The target was a peptidoglycan binding-like domain-containing protein from Alphaproteobacteria, and the sequence used may represent a single domain of it.

Target sequence: MTRLTKPVGQAVQNQPGDARYVQFLLNEWRALRGMEALAVDGIVGPLTNAAIRAFQQAETGLVDGQVDRDGPSIKKLEALHIATIVAHVNPIDPYSIHSGLPPVLGTLTPERMADHYLDELRKAQG

The binder was an 81-residue minibinder of three helices.

Starting sequence: SKLEEKKREILVNFVKDFVIYAKQQPPENKEIVLKEFEKTALKIVKGIASVSIKKGKSDYYELEKNIYYDFALDLYEKFLQ

In silico complex, binder last:
Amino acid sequence: MTRLTKPVGQAVQNQPGDARYVQFLLNEWRALRGMEALAVDGIVGPLTNAAIRAFQQAETGLVDGQVDRDGPSIKKLEALHIATIVAHVNPIDPYSIHSGLPPVLGTLTPERMADHYLDELRKAQG
Amino acid sequence: SKLEEKKREILVNFVKDFVIYAKQQPPENKEIVLKEFEKTALKIVKGIASVSIKKGKSDYYELEKNIYYDFALDLYEKFLQ
């Protein structure tokens, strides 16, 4: 299920929250292609509209400049975001659950898993 | 950035560890385990989104929280299969 409340793009009334969400997702795609990031400001101007159309041309094949609530553009953006993240972590077999996952030492409970990974995040911040 | 990459790595590794845990639970507890995943994943995702607050981007908190939570649910379903 997508997270848009209203369509984003050309010739629609753009809700700022929906627009920021689409800009965020477009920036993930644009980074993979070496493109400059959009401002994530919720303002749908010529740069954001061009980015929507470029994404549609490259990834969906239906170029209407509109990211509809349950349309192919938003579904492909969300799927690409997920696939990119998974491939980044395990590029050979991104969806593999295999032996050799690093163990969470001293815990097999959900609470201890959370504590472990939140501590990892804290350490990564410095 | 390295921090953004770490956020993604943490989420994926957490879900993989949780799937291993889930597969060790009795099959009749499937709904209970799902609720536990949702609760635990939300805790992780709130932590991830809180990084944006520390970087002075507090308006991104709800955005990142919701994106990463939906991502976690999708990964869980995919990895359980």

The site spanned three helical stretches of the target, around Y21, I85 and Y117, and a loop bearing Y95 and I97. Binder helices 1 and 2 lay mainly against target residues P110 to Q125, while helix 3 reached R3, Y21, F24 and I82. All structures and effects on binding were computational predictions, not measurements. Each variant was made from, and compared with, the best design so far, termed the parent sequence. All mutations were in the binder.

## I48W and V51L

For I48W with V51L, the predicted outcome was a loss relative to the parent sequence. In helix 2, I48 had only grazed target L121, while V51 rested against L121 and Q125. The variant could not be placed reliably on the target. Enlarging both neighbours may have crowded this patch, although their effects were not separated.

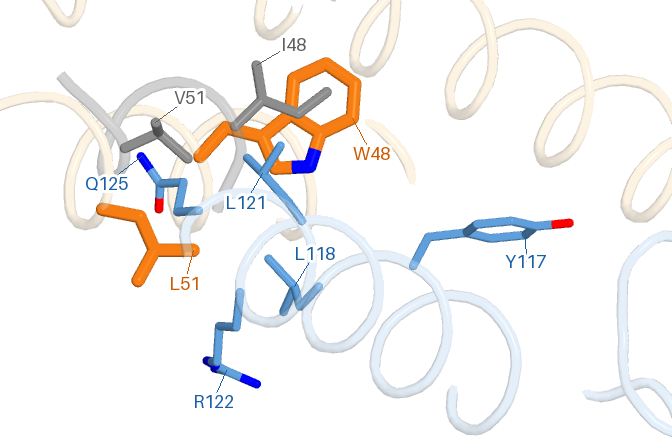
V51L and I48W near target L118, L121 and Q125, with old side chains in gray, new ones in orange and target residues in blue. The close-ups each come from a single predicted structure, whose polar contacts are dashed; the text goes by what most predictions agree on, which may be fewer bonds.

## E36M and N66L

The E36M and N66L variant probably bound worse, according to the prediction. E36 in helix 2 had lain against target P110, and the backbone of N66 in helix 3 had hydrogen-bonded to target R3. Both polar side chains became hydrophobic, but without a dependable model of the complex, neither change could be singled out.

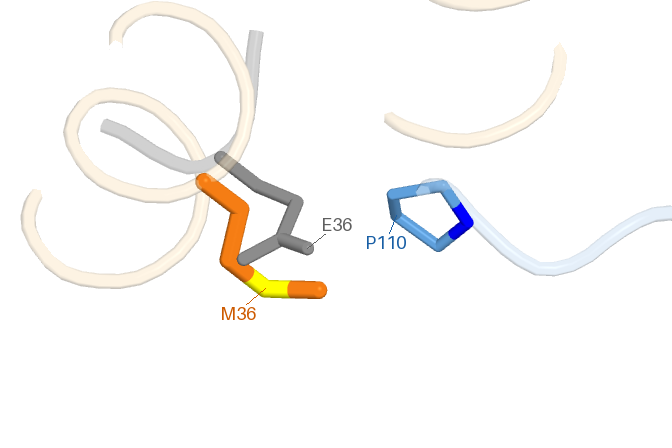
E36M beside target P110.

## E5I and D17E

With E5I and D17E, both in helix 1, the computed binding outlook was likely neutral. I5 did not sustain the contact E5 had made with target H88. E17 preserved the hydrogen bond to target Y117 and also reached M113. Elsewhere, binder E9 met target V89, while binder K43 lost target D115 and L118. These changes may have balanced, and the parent sequence was kept.

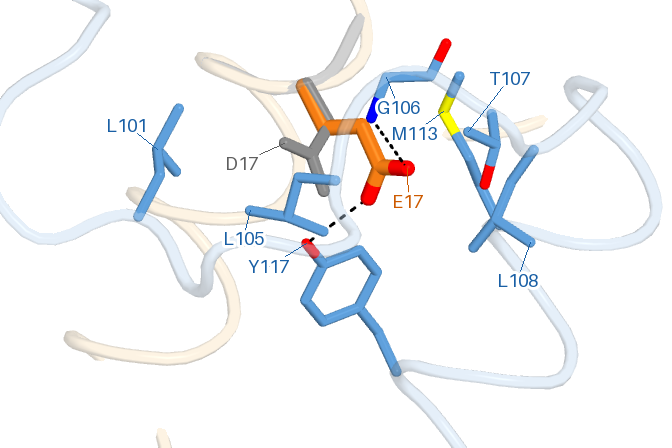
D17E near target L105, M113 and Y117.

## F71E

The F71E variant was predicted to perform worse than the parent sequence. F71 in helix 3 had sat against target I82 and I85, and the variant yielded no trustworthy pose. A charge beside these hydrophobic residues was plausibly costly in this sequence background.

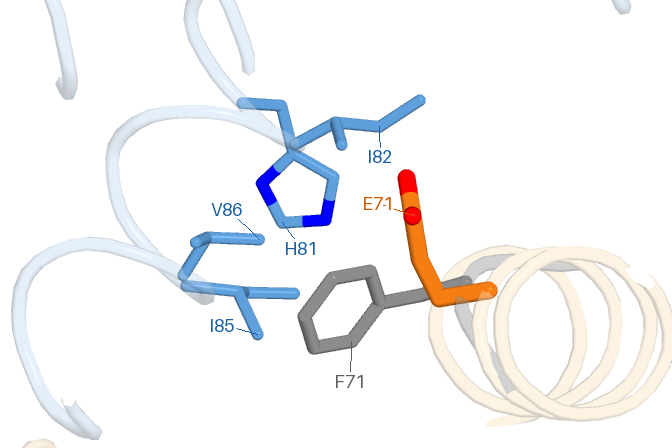
F71E near target H81, I82, I85 and V86.

## I67R

The computed outcome of I67R was a loss. I67 in helix 3 had nestled against the rings of target Y21 and F24. The variant's placement was uncertain, but a long, charged side chain probably suited this aromatic surface less well than a compact aliphatic one.

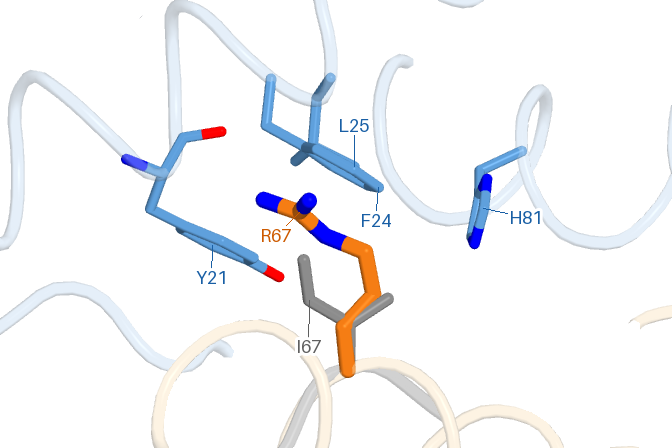
I67R, laid onto the earlier design's pose, near target Y21, F24, L25 and H81.

## N66T

The N66T variant was expected to bind worse, and no binding arrangement emerged with confidence. N66 had engaged target R3 through its backbone, so the contacts did not explain the result. Threonine, being β-branched, may have disturbed the local shape of helix 3.

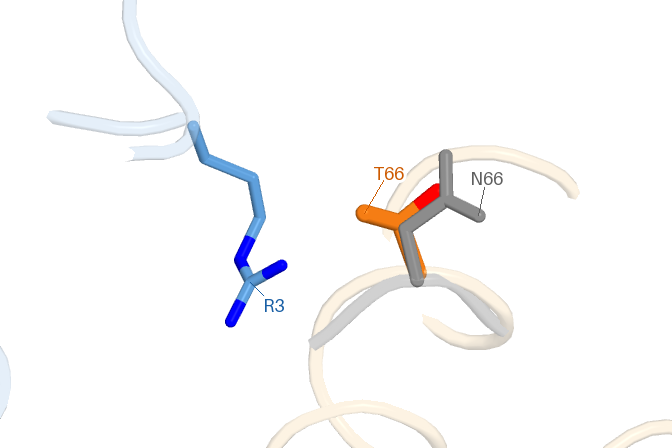
N66T beside target R3.

## F18W and D70E

For F18W with D70E, the predicted outlook was likely negative. F18 in helix 1 had covered target P110 and M113, and D70 in helix 3 had formed a salt bridge with target R3. Both mutations added size while preserving chemical character. Either might have spoiled the fit, but the modelled complex was too uncertain to tell.

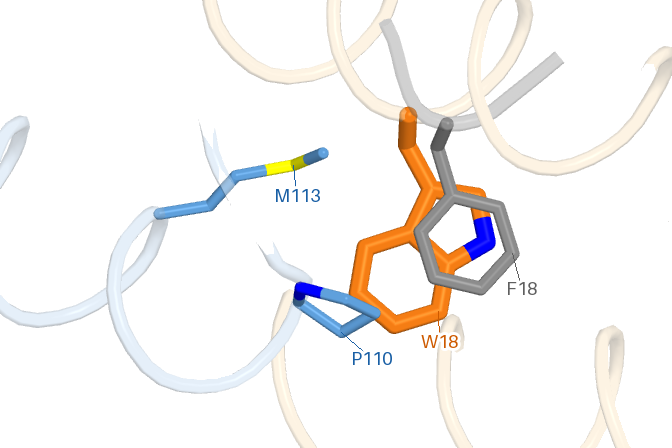
F18W beside target P110 and M113.

## E5D

The E5D variant performed on par with the parent sequence in the prediction and was not retained. The shorter acid still touched target H88, although binder E36 lost target P110. Together with the earlier isoleucine variant, this suggested that little depended on position 5.

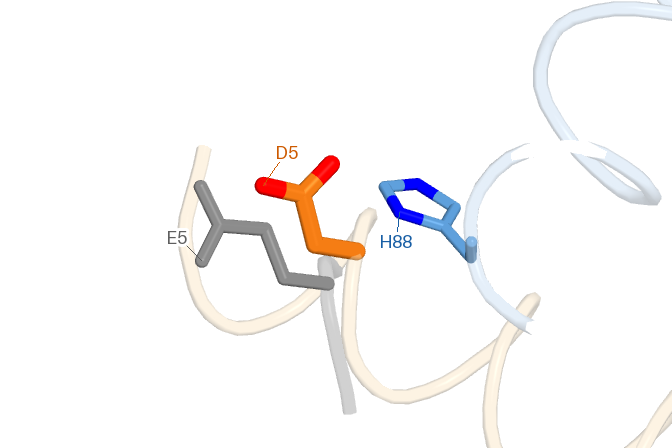
E5D beside target H88.

## D17A

The predicted outcome of D17A was no appreciable change, and the parent sequence stood. Alanine gave up the hydrogen bond to target Y117 and lay against L105 and M113 instead, while binder I44 gained target L118. The hydrogen bond therefore appeared dispensable, perhaps because nonpolar contact replaced it.

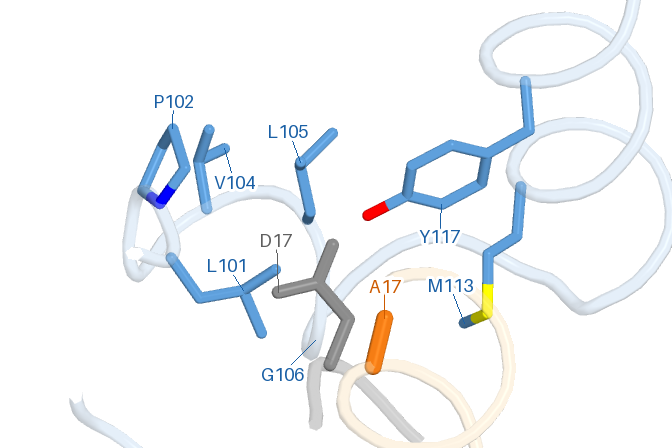
D17A near target L105, M113 and Y117.

## I10V and K43Y

The I10V and K43Y variant was predicted to bind far worse, and its position on the target was unresolved. I10 in helix 1 had fitted against target Y117, E120 and L121. K43 in helix 2 had paired with target D115 and leaned on L118. Valine offered less hydrophobic bulk and tyrosine no positive charge, so either or both could have been responsible.

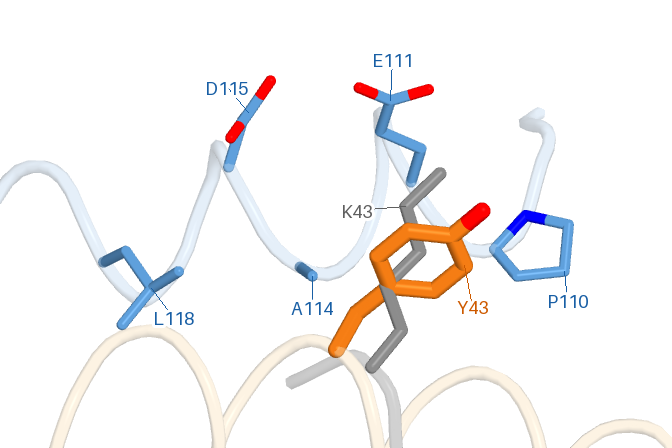
K43Y near target E111, A114, D115 and L118.

## I67F

For I67F, the computed outlook was likely negative, with no well-defined pose. Since both phenylalanine and arginine fared worse than isoleucine, the space beside target Y21 and F24 appeared to constrain size or shape, and hydrophobicity alone seemed insufficient.

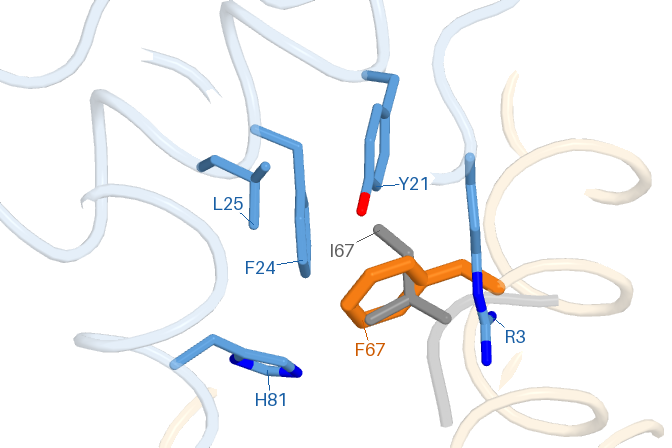
I67F near target Y21, F24, L25 and H81.

## I48F and D70N

The I48F and D70N variant was predicted to outperform the parent sequence, and replaced it. F48 made fuller contact with target L121 than isoleucine had. N70 still touched target R3, but the salt bridge passed to binder D74, which also came close to the like-charged target E78. Binder L3 lost target A124 and Q125, and binder Y60 drew away from target V40. Better coverage of L121 was a plausible benefit, although neither mutation was tested alone.

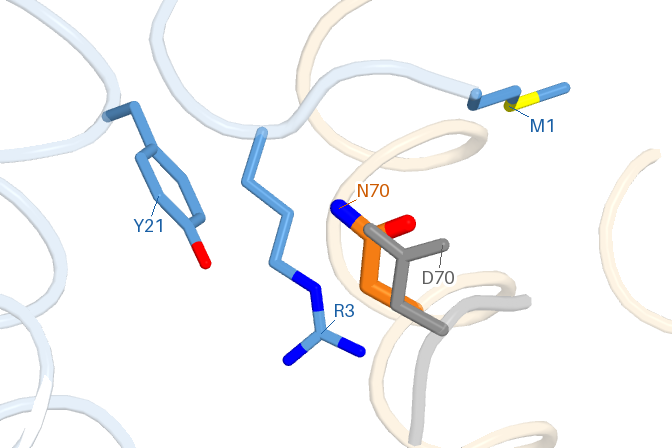
D70N near target M1, R3 and Y21.

## I44M and F71E

For I44M with F71E, the predicted outcome was a loss. In the new parent sequence, I44 in helix 2 touched target A114, and F71 lay across target H81, I82 and I85. As with F71E alone, no reliable pose was obtained. This cast suspicion on the glutamate without isolating its effect.

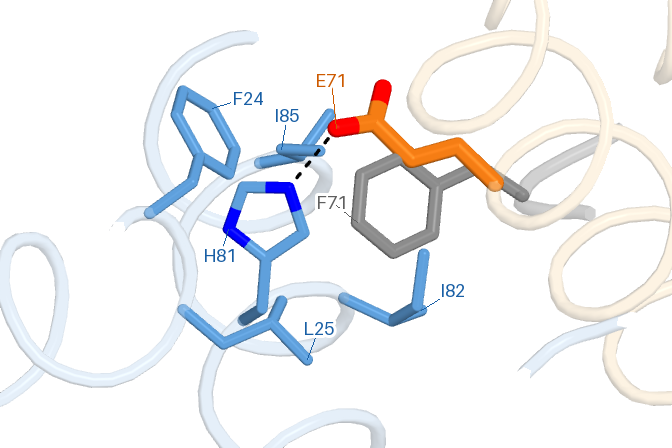
F71E near target H81, I82 and I85.

## Y60D and F71E

The Y60D and F71E variant probably bound better, as modelled, and became the parent sequence. In the loop before helix 3, Y60 had scarcely reached target V40, whereas D60 formed a salt bridge with target R20. E71 stayed against target H81, I82 and I85 and added a hydrogen bond to H81. Binder L75 gained target I82, while the salt bridges from binder K6 and K43 to target E120 and D115 were lost.

Because both earlier F71E variants had lost ground, the new pairing with R20 may have steadied helix 3 enough to accommodate glutamate. Y60D was not examined separately, so this remained an inference.

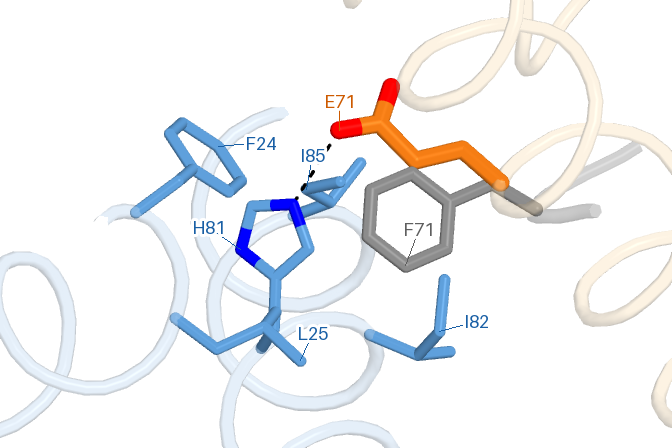
F71E near target F24, H81, I82 and I85.

## K78L

For K78L, the computed outlook was likely positive, and the mutation was carried forward. Lysine and leucine both lay against target Y95 from helix 3, so no new contact accounted for the gain. Leucine presumably offered the ring a better nonpolar partner, without a charge to keep solvated.

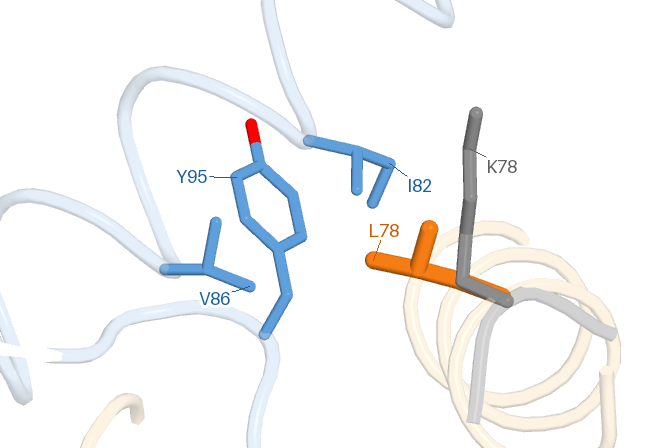
K78L near target I82, V86 and Y95.

## I44M

Introduced alone, I44M was predicted to perform better than the parent sequence and was kept. Isoleucine had touched only target A114, whereas the longer, flexible methionine also reached Y117 and L118, probably filling the space more completely. Binder K43 regained target D115 and L118, and binder I20 met target I97, although binder K16 lost a hydrogen bond to the backbone of target S99. The earlier loss with I44M thus probably reflected its combination with F71E in the absence of D60.

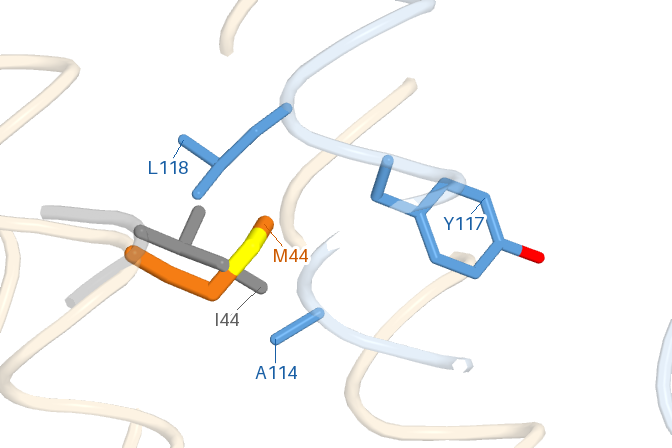
I44M near target A114, Y117 and L118.

## N70H

The predicted outcome of N70H was a large loss, and the mutation was discarded. N70 had lain against target R3 and Y21, hydrogen-bonding to the latter. Histidine still touched both but bonded instead to the backbone of target T2 and R3. Binder F48 gained target L118, while binder L3, I20 and K43 lost target A124, I97 and L118, respectively. The bulkier ring may have shifted the binder, at a cost that its new hydrogen bonds did not repay.

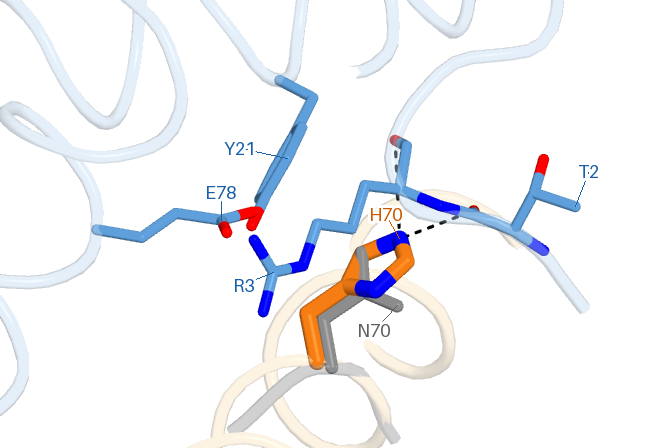
N70H near target T2, R3, Y21 and E78.

## The resulting design and the preferences of the target

The best design carried I44M, I48F, Y60D, D70N, F71E and K78L. It had a confidently modelled interface and was predicted to bind far better than the starting design.

Final sequence: SKLEEKKREILVNFVKDFVIYAKQQPPENKEIVLKEFEKTALKMVKGFASVSIKKGKSDDYELEKNIYYNEALDLYELFLQ

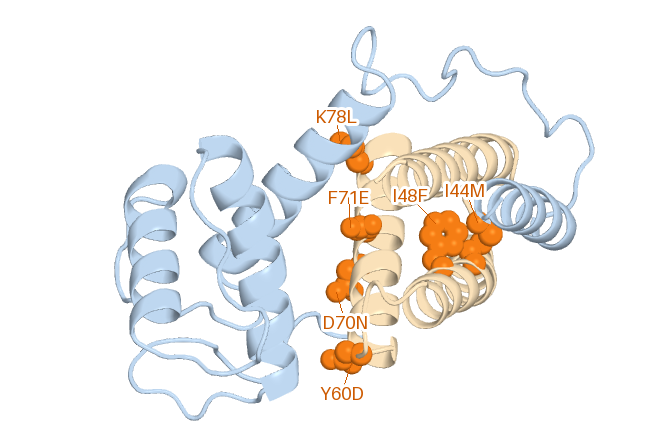
The whole final complex, with the target in pale blue, the binder in pale orange and side chains differing from the start as orange spheres.

The predictions favored close hydrophobic coverage of the target helix running from P110 to Q125. Binder I10, F14, F18 and Y21 supplied this from helix 1, although their individual contributions were not isolated. From helix 2, the preference was for methionine at 44, reaching target Y117 and L118, and possibly phenylalanine at 48, against L121. In helix 3, isoleucine was preferred at 67, beside target Y21 and F24, and leucine at 78, beside Y95.

The favored polar arrangement comprised binder D60 opposite target R20, N70 beside R3 and Y21, D74 paired with R3, and K43 near E111 and D115. Glutamate at 71, bonded to target H81, was favored only together with D60. Binder positions 5 and 17 appeared tolerant. The predictions argued against arginine or phenylalanine at 67, threonine at 66 and especially histidine at 70. They also disfavored the pairs I48W with V51L, E36M with N66L, F18W with D70E and, strongly, I10V with K43Y.